Tuning an antibody against a MarR family regulator

The target is a bacterial protein from Pseudomonadota, listed as a MarR family transcriptional regulator.

Target sequence: MFTVQRIYAYRPDPEQTAVFIDRLYPRGIRKEVFATALWLKDITPSANLRRWYHENPAEHFDGFVSRYHEELHGDTEQTAIRQLLELERQHGSILLLTAVKDPHHSHVSALEQFLGTSFEYRD

The binder, an antibody Fv, starts as: VH: EVKLEESGGGLVQPGGSMKLSCVASGITFSDYEMSWVRQSPEKGLEWVAEIRNKELNYATHYAASVKGRFTISRDDSKSSVYLQMNNLRPEDTGIYYCTTLPTDDIGAYYWGQGTSLTVSS VL: DIVLTQSPASLAVSLGQRATISCRASESLSDIPGAYPNWFQQRPGQPPKLLIYAASDLASGVPARFSGSGSGTDFSLNIHPMEEDDTAMYFCQQLSPDSQTFGGGTKLEIK

The site is rich in positive charge. It spans a loop from Asp22 to Arg27, a helix bearing Arg50, Arg51 and His54, a strand at Arg6, and nearby Tyr8 and Lys101. Numbering runs sequentially along each chain. Binder residues are marked VH or VL, and unmarked ones are the target's.

Every structure and outcome here is computed, and no binding has been measured. Each step makes substitutions in the incumbent, the best design so far.

With VH E55Q, VH D104H and VL L58Q, would the binder hold the target more firmly? Prediction: no, far less firmly. In the incumbent, VH Glu55 forms a salt bridge with Arg6, the VH Asp104 backbone hydrogen-bonds to Arg50, and VL Leu58 rests against Arg51. The variant has no reliable placement, so its contacts are unknown. Removing acids that face a basic surface is a plausible cause.

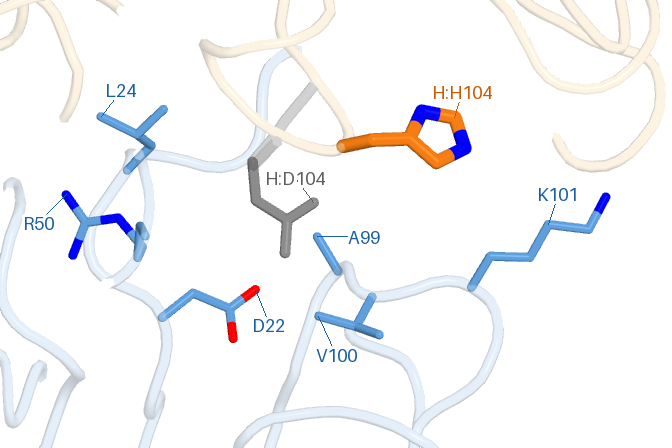
VH D104H with target Asp22, Leu24, Arg50 and Lys101, the old side chain in gray, the new in orange and the target in blue. Only one of the repeated predictions is pictured each time, with dashes for its possible hydrogen bonds; the discussion ignores those that don't recur across predictions.

Are VH I106V, VH G107M and VL P97E a help, a hindrance or neither? Prediction: a help. The old residues only graze His54 or Arg27. VH Val106 makes no lasting contact, but VH Met107 lays a flexible, nonpolar side chain against Arg50 and His54, and VL Glu97 brings an acid up to Arg30. The backbones of VL Ala59 and VL Val62 also gain hydrogen bonds to Arg51. No single substitution can take the credit, and all three enter the incumbent.

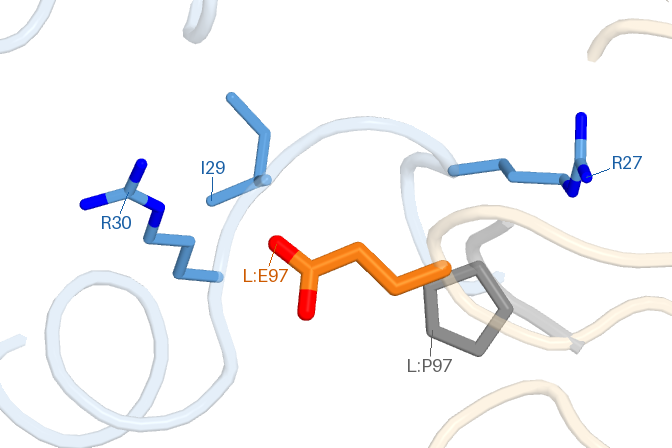
VL P97E with target Arg27, Ile29 and Arg30.

Which way do VH D105T, VL D57N and VL L95R shift affinity? Prediction: sharply downward. The incumbent's VH Asp105 touches Val100 and hydrogen-bonds to the Lys101 backbone, VL Asp57 pairs with Arg23, and VL Leu95 leans on Arg27. The variant cannot be placed with confidence. Losing acids while setting an arginine beside Arg27 probably makes a poor charge match.

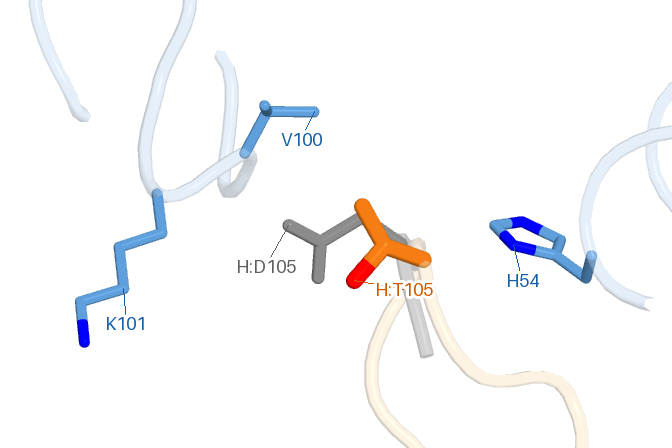
VH D105T with target His54, Val100 and Lys101.

Does the variant with VH L56R and VL D98E retain less affinity than the incumbent? Prediction: yes, less. VH Arg56 keeps the leucine's contact with Tyr8 and adds hydrogen bonds to the backbone of Arg27 and Gly28. VL Glu98 forms a salt bridge with Arg30, where the aspartate only brushed Arg27. These gains do not explain the decline, though the added positive charge or the loss of the VH Asp104 backbone bond to Arg50 might.

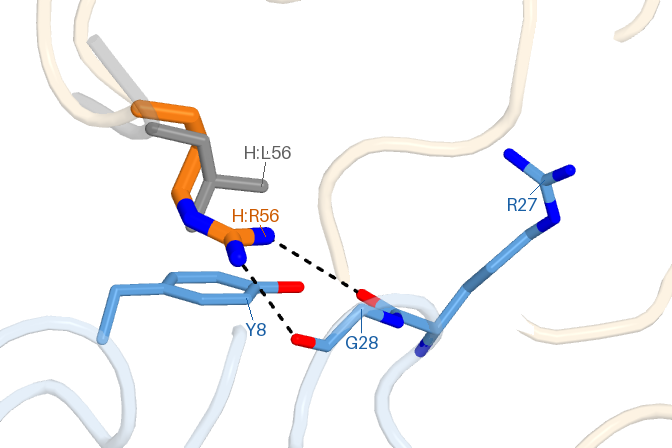
VH L56R with target Tyr8, Arg27 and Gly28.

Do VH R52K, VL A35V and VL E97L make a stronger binder or a weaker one? Prediction: a weaker one. VH Lys52 stays near Arg27 without pressing on it as the arginine did, and VH Glu33 gains a salt bridge there. VL Leu97 touches Gly28 and Arg30 and bonds to Arg27 through its backbone, while VL position 35 stays clear of the target. Giving up the acid beside Arg30 may be the cost, or VH Met107 leaving His54.

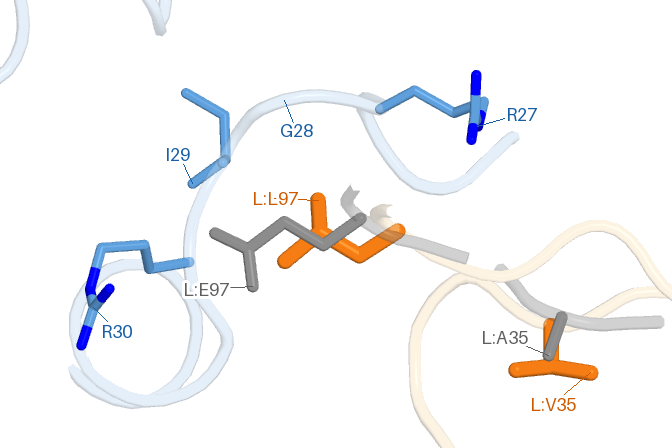
VL E97L and VL A35V with target Arg27, Gly28, Ile29 and Arg30.

Would VH D31G, VH D104Q and VH D105E tighten the grip? Prediction: no, they loosen it. VH Gly31 trades packing against Lys101 for a backbone hydrogen bond. Neutral VH Gln104 escapes the like charge of Asp22 but forfeits the aspartate's salt bridge with Arg50. VH Glu105 keeps the old contacts and adds a backbone bond to His54. Again, shedding negative charge may outweigh the gains.

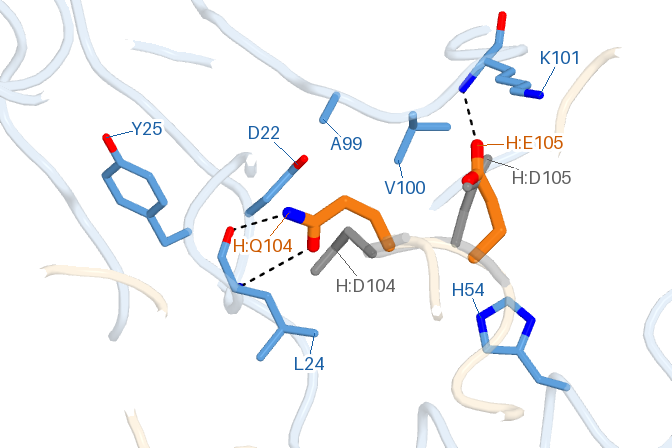
VH D104Q and VH D105E with target Asp22, Leu24, His54, Val100 and Lys101.

What is the verdict on VL Y53R and VL L95V: help, hindrance or neither? Prediction: a hindrance. Framework residue VL Tyr53 lies against Leu24 and hydrogen-bonds to Arg50. Arginine keeps the Leu24 contact but loses that bond, and probably sits poorly near another arginine. VL Val95 still touches Arg27, with a smaller side chain than leucine.

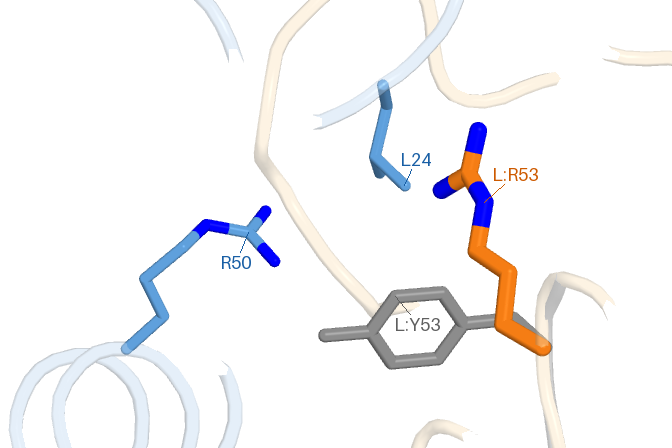
VL Y53R with target Leu24 and Arg50.

In which direction do VH L56V and VL P37F move affinity? Prediction: downward. VH Val56 still meets Tyr8, and VL position 37 has no stable contact before or after. Elsewhere, VH Glu55 gains a salt bridge with Lys101, but VL Tyr53 leaves Leu24 and VL Glu97 leaves Arg30. The bulky phenylalanine may disturb the VL loops indirectly.

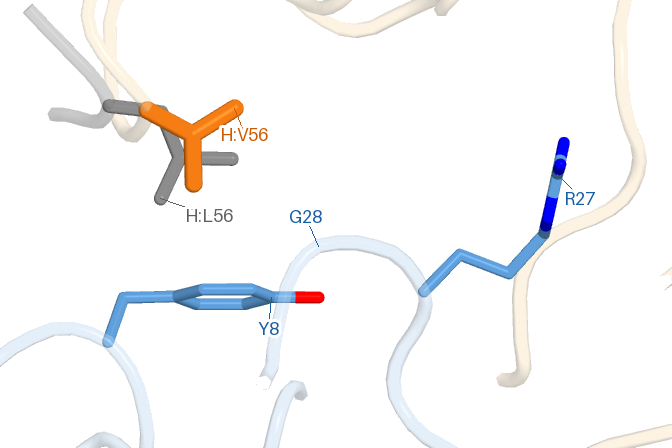
VH L56V with target Tyr8, Arg27 and Gly28.

Does the binder keep less affinity with VH E55H and VL S96A? Prediction: yes, far less. VH His55 touches Lys101, abandoning the glutamate's salt bridge with Arg6 and its contact with Tyr8. VL Ala96 only skims Arg27, losing the serine's backbone hydrogen bond. Backbone bonds to Arg50 and Arg51 also go, suggesting that the whole binder shifts.

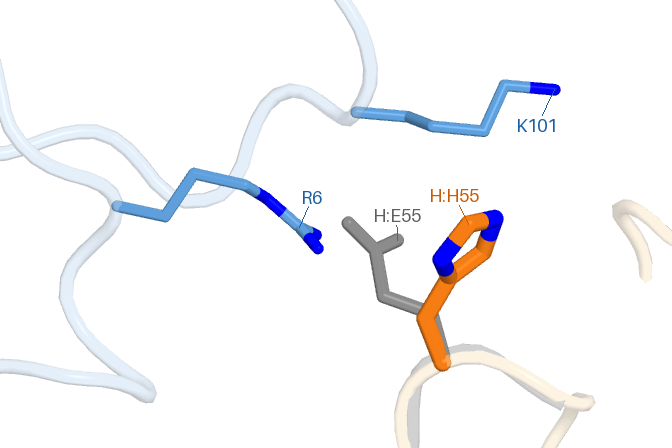
VH E55H with target Arg6 and Lys101, the old binder overlaid on the new pose.

Is the variant with VH R52K and VH T103I the stronger binder or the weaker? Prediction: much the stronger. VH Thr103 hardly reaches Leu24, whereas VH Ile103 sets its nonpolar side chain against Tyr8 and hydrogen-bonds to Arg6 through its backbone. VH Asp104 moves away from Asp22, Leu24 and Arg50, and VH Leu56 reaches Gly28.

As in the earlier lysine variant, VH Lys52 stops pressing on Arg27 and VH Glu33 forms a salt bridge with it, so the smaller residue may make room for that pairing. That variant was predicted weaker, which hints that the isoleucine matters, but neither substitution is tested alone. Both are carried forward.

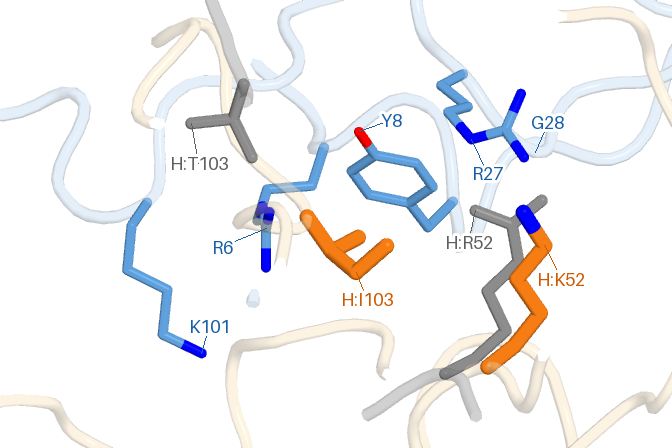
VH R52K and VH T103I with target Arg6, Tyr8, Arg27, Gly28 and Lys101.

Would the binder hold on more firmly with VH E55D and VH L56V? Prediction: no, less firmly. VH Asp55 preserves the glutamate's contacts with Arg6 and Tyr8, while VH Val56 keeps Gly28 but loses Tyr8. The VH Ile103 backbone bond moves from Arg6 to Tyr8, and VH Asp104 lets go of the Lys101 backbone. Shorter side chains may subtly reseat this edge of the interface.

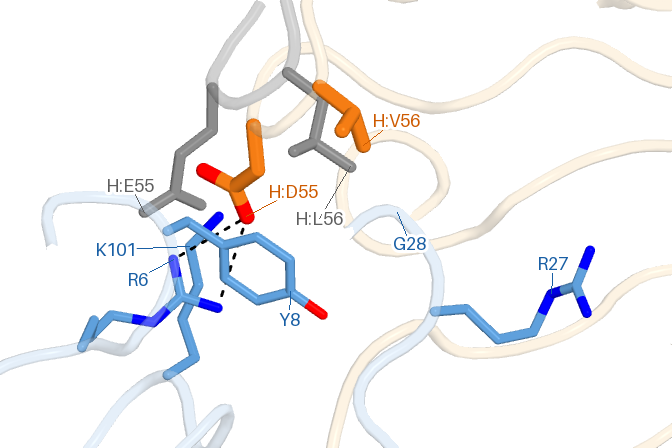
VH E55D and VH L56V with target Arg6, Tyr8, Arg27, Gly28 and Lys101.

Do VH E55D and VH A108L help, hinder or do neither? Prediction: they hinder, greatly. VH Asp55 again pairs with Arg6, and neither alanine nor leucine at VH position 108 holds a contact with the target. Yet VH Ile103 loses its bond to Arg6, and VH Asp105 lifts off Ala99 and Val100, suggesting a displaced CDR-H3.

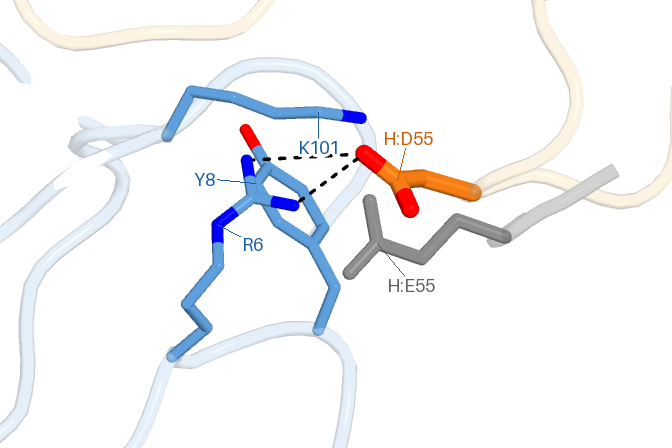
VH E55D with target Arg6, Tyr8 and Lys101.

Where do VH E55D and VL Y36F send affinity? Prediction: steeply downward. VL position 36 makes no lasting target contact with or without its hydroxyl, and VH Asp55 keeps Arg6 and Tyr8. The same CDR-H3 contacts disappear as in the previous step, which casts suspicion on the shared aspartate.

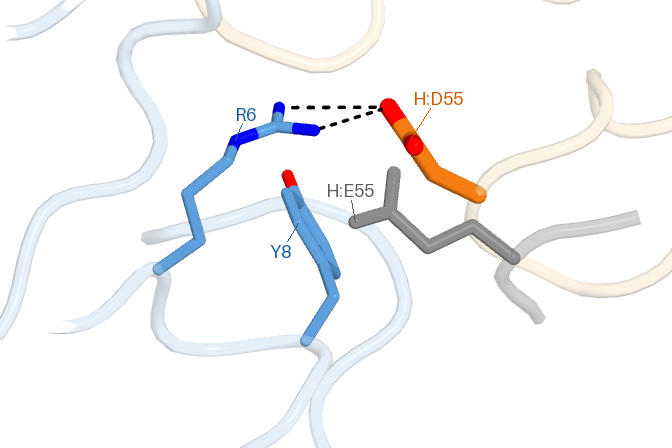
VH E55D with target Arg6 and Tyr8.

Does the variant with VH E55D, VH L56V and VL D31N retain less affinity? Prediction: yes, less. VH Asp55 and VH Val56 keep the contacts of the residues they replace, and VL position 31 remains off the interface. The VH Ile103 backbone bond again switches to Tyr8. Every VH E55D variant loses that bond to Arg6, so the glutamate's extra length may matter even when the salt bridge survives.

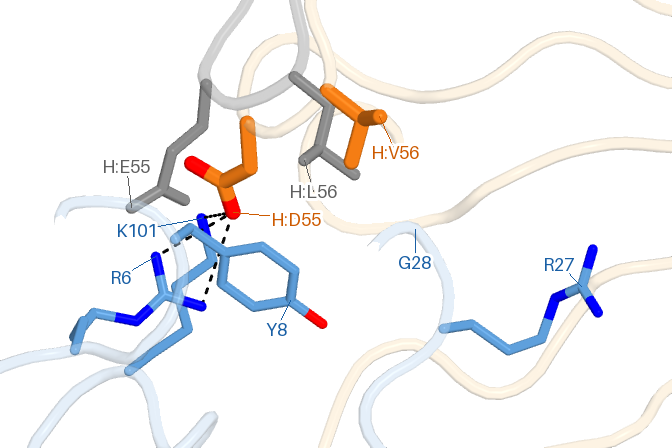
VH L56V and VH E55D with target Arg6, Tyr8, Arg27, Gly28 and Lys101.

The best design carries VH R52K, VH T103I, VH I106V, VH G107M and VL P97E. It is predicted to bind far better than the start, with a confidently modelled interface.

Final sequence: VH: EVKLEESGGGLVQPGGSMKLSCVASGITFSDYEMSWVRQSPEKGLEWVAEIKNKELNYATHYAASVKGRFTISRDDSKSSVYLQMNNLRPEDTGIYYCTTLPIDDVMAYYWGQGTSLTVSS VL: DIVLTQSPASLAVSLGQRATISCRASESLSDIPGAYPNWFQQRPGQPPKLLIYAASDLASGVPARFSGSGSGTDFSLNIHPMEEDDTAMYFCQQLSEDSQTFGGGTKLEIK

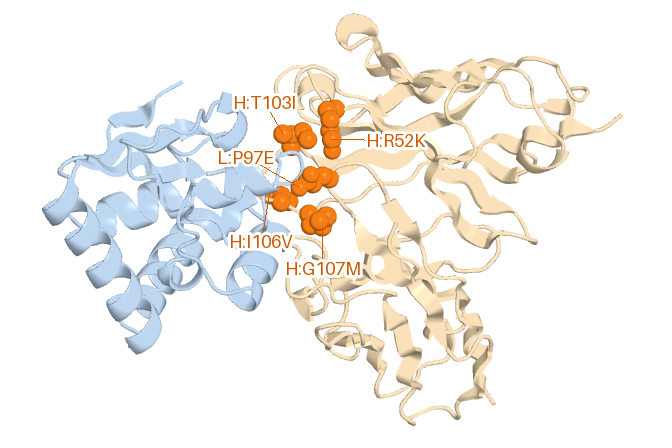
The final complex, with the target in pale blue, the binder in pale orange and side chains that differ from the start as orange spheres.

The predictions favor acids facing this target's basic residues: VH Glu55 at Arg6, VH Glu33 and VH Glu50 at Arg27, VH Asp31 at Lys101, VH Asp105 at Arg50, VL Asp57 at Arg23, and VL Glu97 near Arg30 and Lys31. Between these, they favor nonpolar or aromatic side chains, with VH Ile103 and VH Leu56 on Tyr8, VH Met107 and VL Tyr53 on Leu24, VH Val106 on His54, and VL Leu95 along Arg27.

They disfavor adding arginines, removing interface acids, shortening VH Glu55 or VH Leu56, and adding bulk just outside the interface. Since the substitutions come in groups, these preferences are inferences, and extra contacts alone do not ensure higher predicted affinity.